# Design review: a minibinder for the ApaG domain of F-box only protein 3

The starting design was a helical minibinder of 69 residues, set against the ApaG domain of human F-box only protein 3. Every structure and binding effect described here was predicted by computation, not measured.

Target sequence: VATTGDITVSVSTSFLPELSSVHPPHYFFTYRIRIEMSKDALPEKACQLDSRYWRITNAKGDVEEVQGPGVVGEFPIISPGRVYEYTSCTTFSTTSGYMEGYYTFHFLYFKDKIFNVAIPRFHMACPTFRV

Starting binder sequence: MLERIKKIPGLEDPELASEVLEIAKKAAIELSDEEFERELEKVLKSDKPKEAFAELVFELVKENKKAIH

Modelled complex:
């Protein structure tokens, strides 16, 4: 969970063994992002998501970066009391990894004012047998 | 498409199959429905359909990271 100004970003994750394999090593995870603005925020704080940036790191330290417009093909508007959620997925060649980044927003009533909202680093790991 | 996915061992549960289909379709943004159905038919004809489907989805996710994230 991370809060930037009036916006809070929360993440939940799940390991999906049905789409994973050990040989070759492909570990499949889903994640759900919750983006919300406090109902007590001022109405002029209403904003729209323009883009996202991700840094995706596996357990070997391999890093991949993703940058692009919107999220899952959408450009959600976040206003006081609004909750926006979306689900997506990632894969690693290692049994664990993590993602982190930020969204870029602009204010609806001051469209030349842009700001970044942190996406907290979140870890994904599959349960493995040691013995 | 959903009915074909339910035929894959381990994906018979309707809620799981629906979630998996949504994920695969997001990853397959560059494939037509006909192309995706052809890939599913190859999966079902393979010796290990569950592994084949996981490989298909893995490759689609790798190829289409901008569409997914």
């Amino acid at each position: 969970v991370a809060t930037t100004g009036d916006i809070t970003v929360s993440v939940s994750t799940s390991f999906l063994p049905e789409l994973s394999s050990v040989h070759p090593p492909h570990y499949f995870f889903t994640y759900r992002i919750r983006i919300e603005m406090s109902k007590d925020a001022l109405p002029e704080k209403a904003c729209q998501l323009d883009s996202r940036y991700w840094r995706i790191t596996n357990a070997k330290g391999d890093v991949e970066e993703v940058q692009g417009p919107g999220v899952v093909g959408e450009f959600p508007i976040i206003s006081p009391g609004r909750v926006y959620e979306y689900t997506s997925c990632t894969t690693f060649s290692t049994t664990s990894g993590y993602m982190e980044g930020y969204y870029t927003f602009h204010f609806l009533y001051f469209k030349d004012k842009i700001f970044n909202v942190a996406i907290p680093r979140f870890h994904m790991a599959c349960p493995t047998f040691r013995v | 498409m959903l009915e074909r996915i339910k035929k894959i061992p381990g994906l018979e549960d309707p809620e799981l199959a629906s979630e998996v289909l949504e994920i695969a379709k997001k990853a397959a943004i560059e494939l037509s429905d006909e192309e995706f159905e052809r890939e599913l038919e190859k999966v079902l004809k393979s010796d290990k359909p569950k592994e084949a489907f996981a490989e298909l989805v893995f490759e689609l996710v790798k190829e289409n990271k901008k569409a997914i994230h």

The binder met the target mainly through its second and fourth helices. Its Val20, Phe53, Ala54 and Val57 gathered around target Leu19, on a short helix, while its Leu11, Leu16 and Lys50 lay against the adjacent Glu18. Binder Ile23 and Lys26 faced the target's strands, and binder Phe58 touched target His26 and Thr91. Near the C-terminus, binder Lys65 formed a salt bridge with target Glu64, and the final residue, His69, lodged among target Tyr31, Ile56, Val66, Thr90 and Met99.

## The C-terminus and the face of helix 2

The mutant K50V/F58Q/H69D was predicted to bind worse than the starting design, which remained the current lead. It could not be placed on the target with confidence, so its contacts were unknown. Losing two interface rings, binder Phe58 and His69, may have removed too much packing.

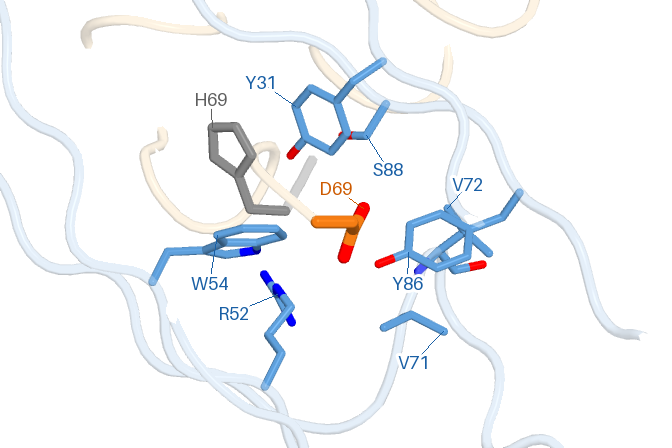
H69D near target Tyr31, Arg52 and Trp54, with the old side chain in gray, the new one in orange and target residues in blue. These views use one predicted model apiece and draw its polar contacts as dashes; a bond that most other predictions lack is treated as absent in the text.

K26I/A54K/H69Q was predicted to bind better and became the current lead. Binder Ile26 exchanged a hydrogen bond to the backbone of target Thr87 for packing against Thr87 and Ser88. The longer binder Lys54 stayed on target Leu19 and reached Ser20, hydrogen bonding to its backbone. Binder Gln69 gave up the histidine's broad packing but made hydrogen bonds to target Thr90 and the Cys89 backbone. Any of these could have supplied the gain.

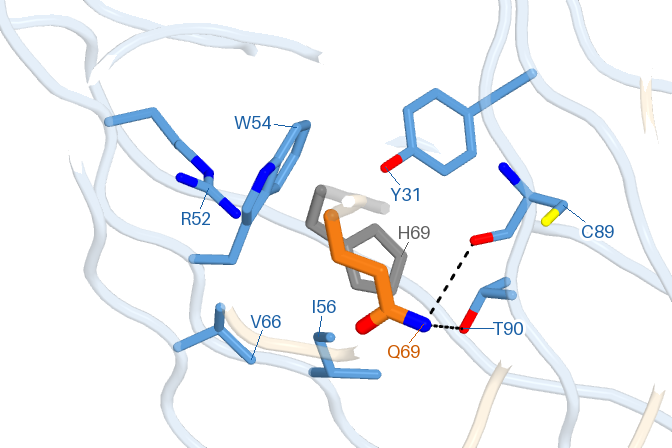
H69Q among target Tyr31, Trp54, Cys89 and Thr90.

Predicted binding improved again with L16I/E19R/K66E, and all three substitutions were kept. Binder Glu19 had made no steady contact, whereas arginine hydrogen bonded to target Ser14 and lay against target Leu16. Binder positions 16 and 66 kept their contacts with target Glu18 and Arg52, respectively. The two charge reversals may also have suited those oppositely charged target residues.

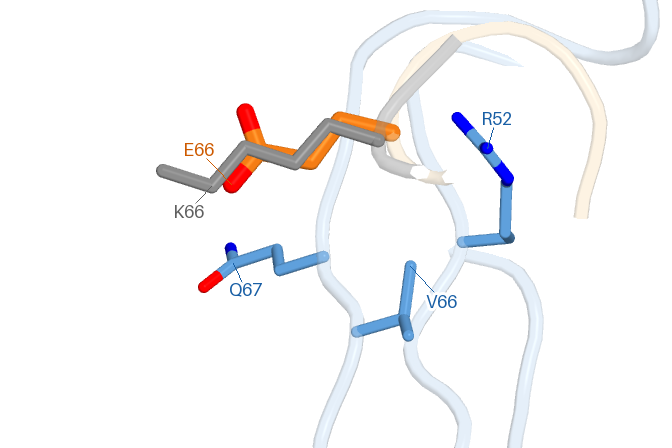
K66E beside target Arg52, Val66 and Gln67.

## Helix 4 and its neighbors

With K50L/A52T/I68L, the prediction was for worse binding, and the mutant was dropped. Binder position 50 still only grazed target Glu18, position 52 stayed off the interface, and position 68 kept its backbone hydrogen bond to target Ser88. The contacts did not explain the decline.

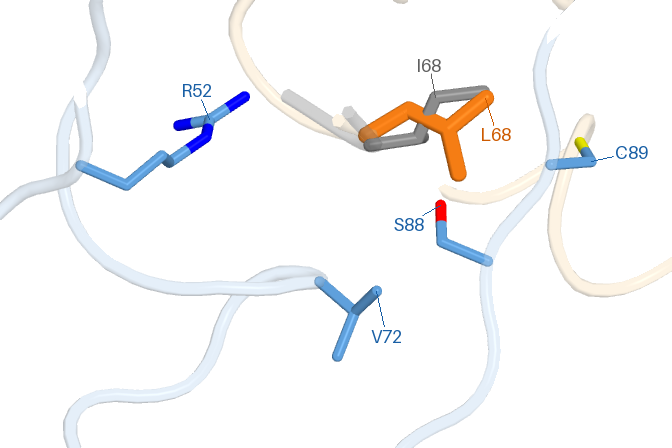
I68L near target Arg52, Val72, Ser88 and Cys89.

L11F/E66K/A67E left predicted binding about the same and was not adopted. Binder Phe11 rested on target Glu18 as leucine had, and binder Glu67 remained at the margin. Binder position 66 held target Arg52 through its own backbone, a bond available to either lysine or glutamate.

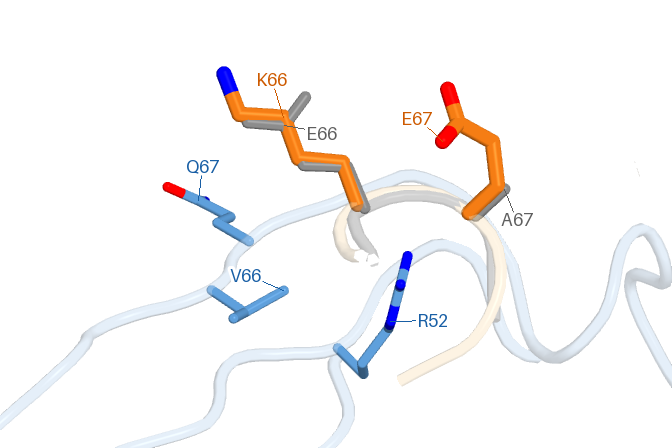
E66K and A67E near target Arg52, Val66 and Gln67.

V57I/I68L was predicted to bind worse, so the current lead stood. Binder Ile57 covered target Leu19 and Phe28 just as valine had. Binder Leu68 picked up target Cys89 while binder Ile23 lost it, an exchange that did not clearly account for the result.

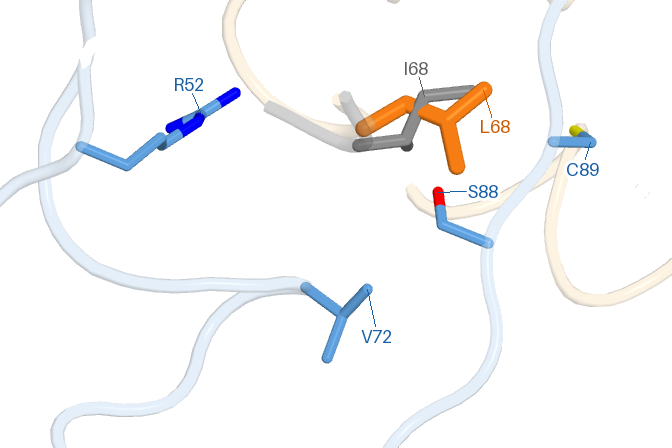
I68L beside target Ser88 and Cys89.

## The strand surface around target Phe28 and Cys89

I23A/A67L/I68L gave better predicted binding and took over as the current lead. Binder Ile23 had touched target Leu16, Phe28, Thr30 and Cys89, of which alanine kept only Phe28. Binder Leu68 added a backbone hydrogen bond to target Tyr31, and both it and binder Ile26 settled against target Cys89, while binder Leu67 stayed peripheral. Since I68L had appeared in two poorer mutants, the smaller residue at 23 may have made room for it, although no mutant isolated that effect.

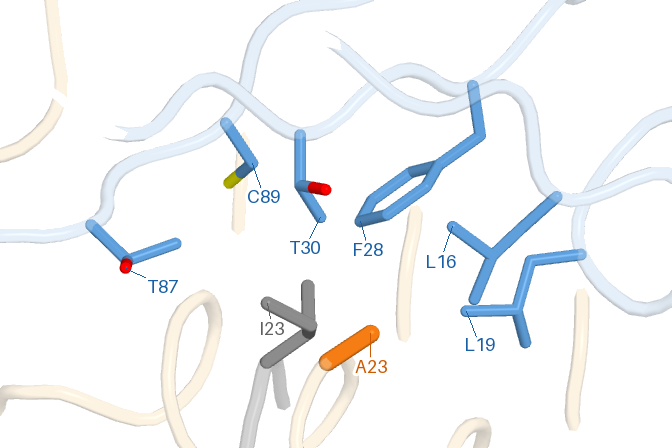
I23A facing target Leu16, Phe28, Thr30 and Cys89.

R19L/A23V/L68I was set aside after it was predicted to bind worse. Binder Leu19 leaned on target Leu16 and binder Val23 reached target Cys89. However, binder positions 26 and 68 both left that cysteine, and the backbone bond from 68 to target Tyr31 disappeared. This fitted the idea that alanine at 23 and leucine at 68 worked as a pair.

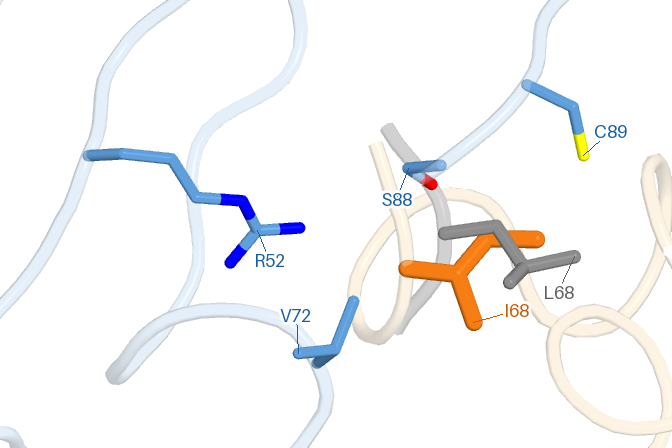
L68I near target Val72, Ser88 and Cys89.

R4K/V57I made no appreciable difference to predicted binding and was not carried forward. Binder position 4 had no steady target contact, and binder Ile57 retained target Leu19 and Phe28. The extra methyl group seemed tolerated here, even though binder Gln69 lost touch with target Ile56 and Thr90.

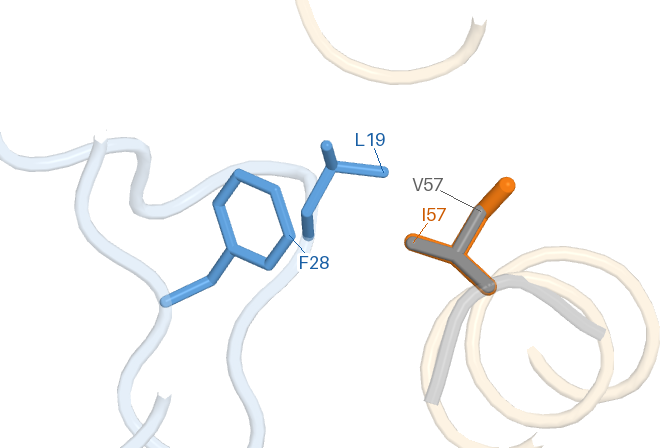
V57I against target Leu19 and Phe28.

Worse binding was predicted for R19M/A23N/F58T, which was discarded. Binder Met19 and Asn23 both lay on target Leu16, and position 23 no longer touched target Phe28. Binder Thr58 still met target His26. Placing an amide beside nonpolar side chains may have been costly, as may losing the ring at 58.

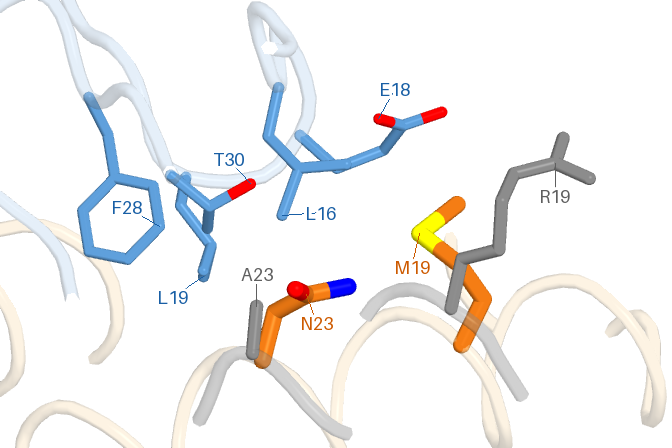
A23N and R19M near target Leu16, Leu19 and Phe28.

## The patches around target Glu18 and Ile56

I16N/L68H/Q69W was predicted to bind worse and went no further. Binder Asn16 replaced packing on target Glu18 with a hydrogen bond. Binder Trp69 spread across target Trp54, Ile56, Glu64, Val66, Thr90 and Met99, and took over the backbone bonds to target Tyr31 and Ser88 from position 68. That suggested a shifted C-terminus, and the wider contact did not rescue the mutant.

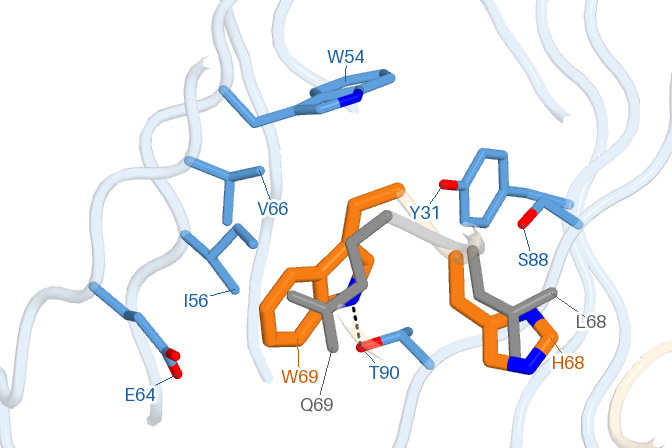
Q69W and L68H among target Tyr31, Trp54, Ile56 and Ser88.

For V20I/I26F/F53M, predicted binding was far worse, and the current lead was retained. Binder Ile20 kept the valine's partners, but binder Phe26 held only target Thr87, losing Ser88 and Cys89. Binder Met53 scarcely reached target Leu19, where phenylalanine had packed. Loosening two patches at once could explain the size of the drop.

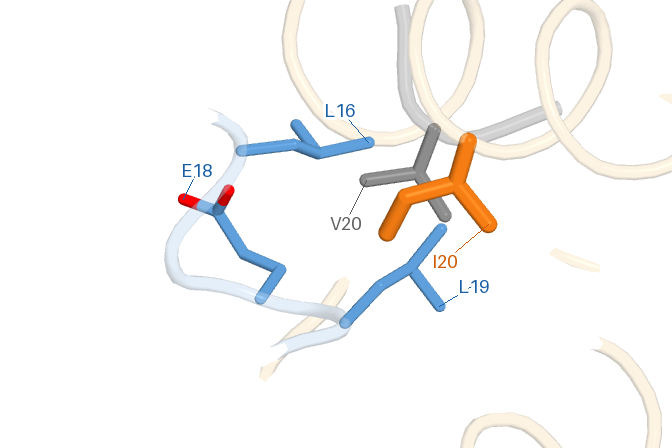
V20I beside target Leu16, Glu18 and Leu19.

L11Y/K65Y was predicted to bind better and became the current lead. Binder Tyr11 kept the packing on target Glu18 and added a hydrogen bond to its backbone. Binder Tyr65 gave up the salt bridge to target Glu64 and instead lay across target Ile56, Glu64 and Val66. Tyrosine plausibly suited both sites, offering a hydroxyl to one and a broad ring to the other, but their contributions were not separated.

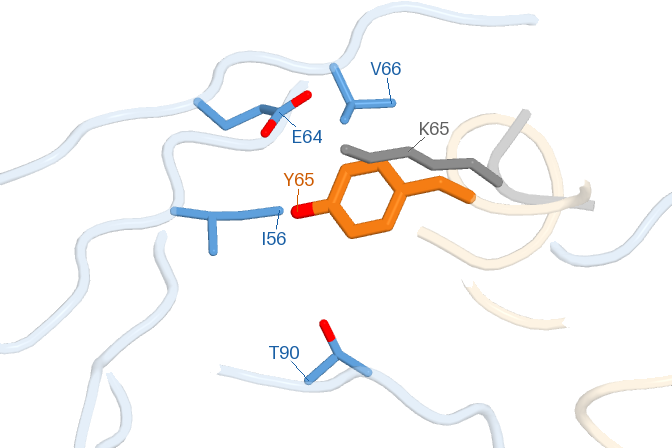
K65Y against target Ile56, Glu64 and Val66.

## The surface around target His26 and Thr91

Predicted binding was essentially unchanged by F58L/V61T, which was not kept. Binder Leu58 touched target Thr91 as well as His26, while binder Thr61 lost target Phe28 and Thr91 and retained Thr90. The gain and the losses may have offset each other.

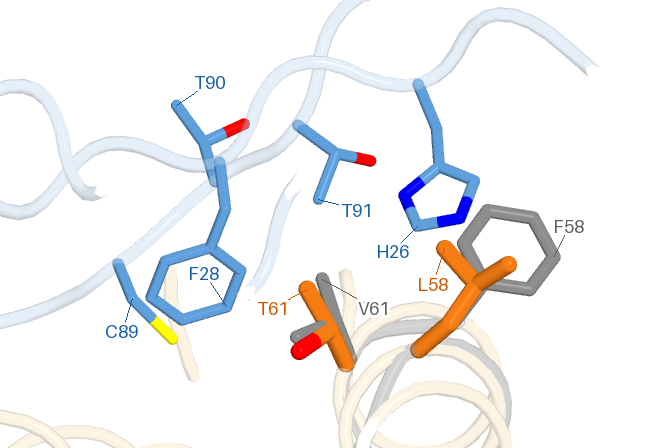
V61T and F58L near target His26, Phe28, Thr90 and Thr91.

R19N/I26Q/F58N, predicted to bind worse, did not displace the current lead. Binder Asn19 lost the salt bridge that arginine by then made with target Glu18. Binder Gln26 hydrogen bonded to the backbone of target Thr87, and binder Asn58 to target Thr91. These bonds perhaps failed to repay the lost charge pair and the cost of stripping water from the amides.

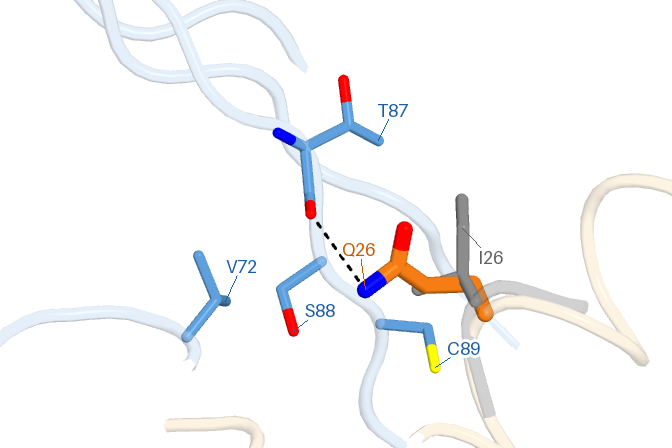
I26Q beside target Thr87, Ser88 and Cys89.

## The terminal pocket and the helix faces

R19Y/E66W/Q69H yielded worse predicted binding and was dropped. Binder Trp66 gained contacts with target Gln67, Gly68 and Pro69. Binder His69 added contacts with target Thr90 and Met99 but lacked the glutamine's hydrogen bonds to target Tyr31 and Cys89. With binder Tyr19 also unable to form the salt bridge to target Glu18, the polar losses may have outweighed the added packing.

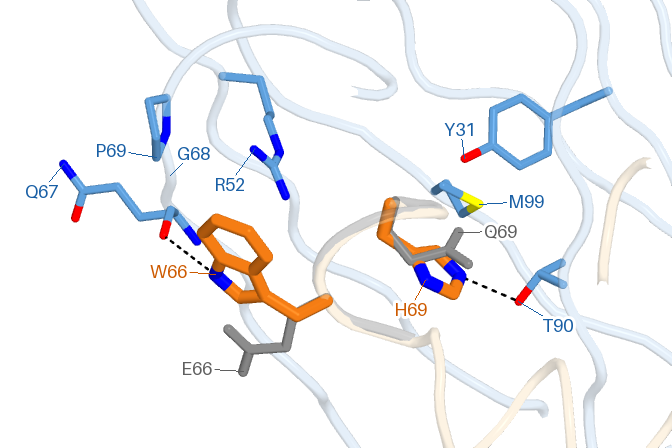
Q69H and E66W near target Tyr31, Arg52, Pro69 and Thr90.

F53L/K54V/Q69H was predicted to bind far worse and was rejected. Binder Leu53 and Val54 still touched target Leu19, but valine could not make the lysine's hydrogen bond to target Ser20, and binder Tyr11 and Ile16 stopped packing on target Glu18. Binder His69 sat as in the previous mutant, so the larger drop hinted at a disturbed fit around the target's short helix.

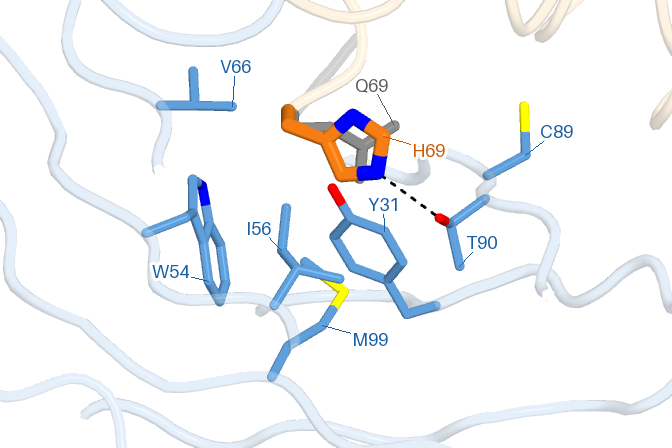
Q69H among target Tyr31, Ile56, Thr90 and Met99.

K6R/I26K/F58R also worsened predicted binding and left the current lead in place. Binder Arg6 made no steady contact, and binder Arg58 stayed on target His26. Binder Lys26 kept target Thr87 but lost Ser88 and Cys89, suggesting that a flexible, charged chain covered this strand less well than isoleucine.

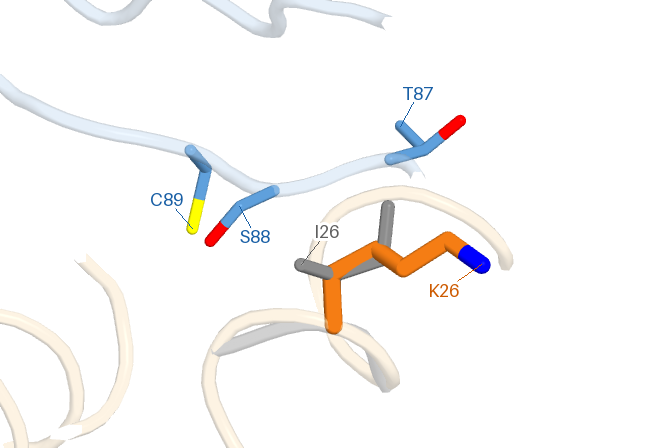
I26K facing target Thr87, Ser88 and Cys89.

## The interface as a whole

The best design was the one completed by L11Y/K65Y. It differed from the start by L11Y/L16I/E19R/I23A/K26I/A54K/K65Y/K66E/A67L/I68L/H69Q and was predicted to bind far better, with a confidently modelled interface.

Final binder sequence: MLERIKKIPGYEDPEIASRVLEAAKIAAIELSDEEFERELEKVLKSDKPKEAFKELVFELVKENYELLQ

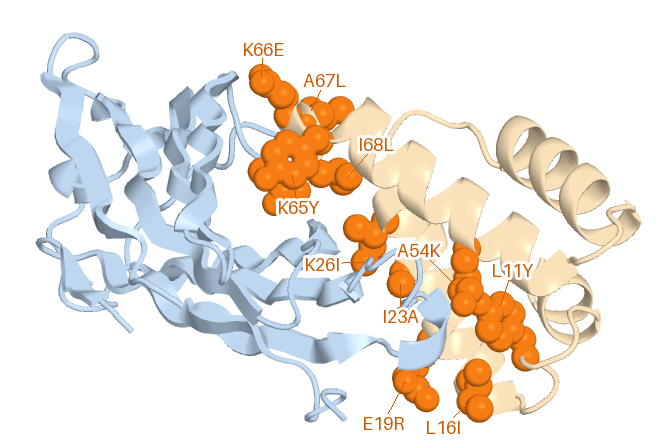
The final complex, with the target in pale blue, the binder in pale orange and the side chains that differ from the start as orange spheres.

Because substitutions came in groups, the preferences at single positions remained inferences. Around target Glu18, Leu19 and Ser20, the predictions favored nonpolar packing from binder Ile16, Val20, Phe53 and Val57, edged by polar bonds from binder Tyr11, Arg19 and Lys54. Both of the steepest declines involved replacing binder Phe53, and every mutant that removed binder Arg19 fared worse.

On the target's strands, the predictions favored a binder with a small alanine at 23, isoleucine at 26, leucine at 68 and nonpolar side chains at 58 and 61. Toward the C-terminus, they favored tyrosine at 65 over target Ile56 and Val66, a hydrogen-bonding glutamine at 69, and a backbone free to bond with target Tyr31, Arg52, Trp54 and Ser88. They went against mutants with polar or aromatic replacements at binder position 26, polar or charged ones at 58, or a ring in place of Gln69, even when those mutants gained new contacts.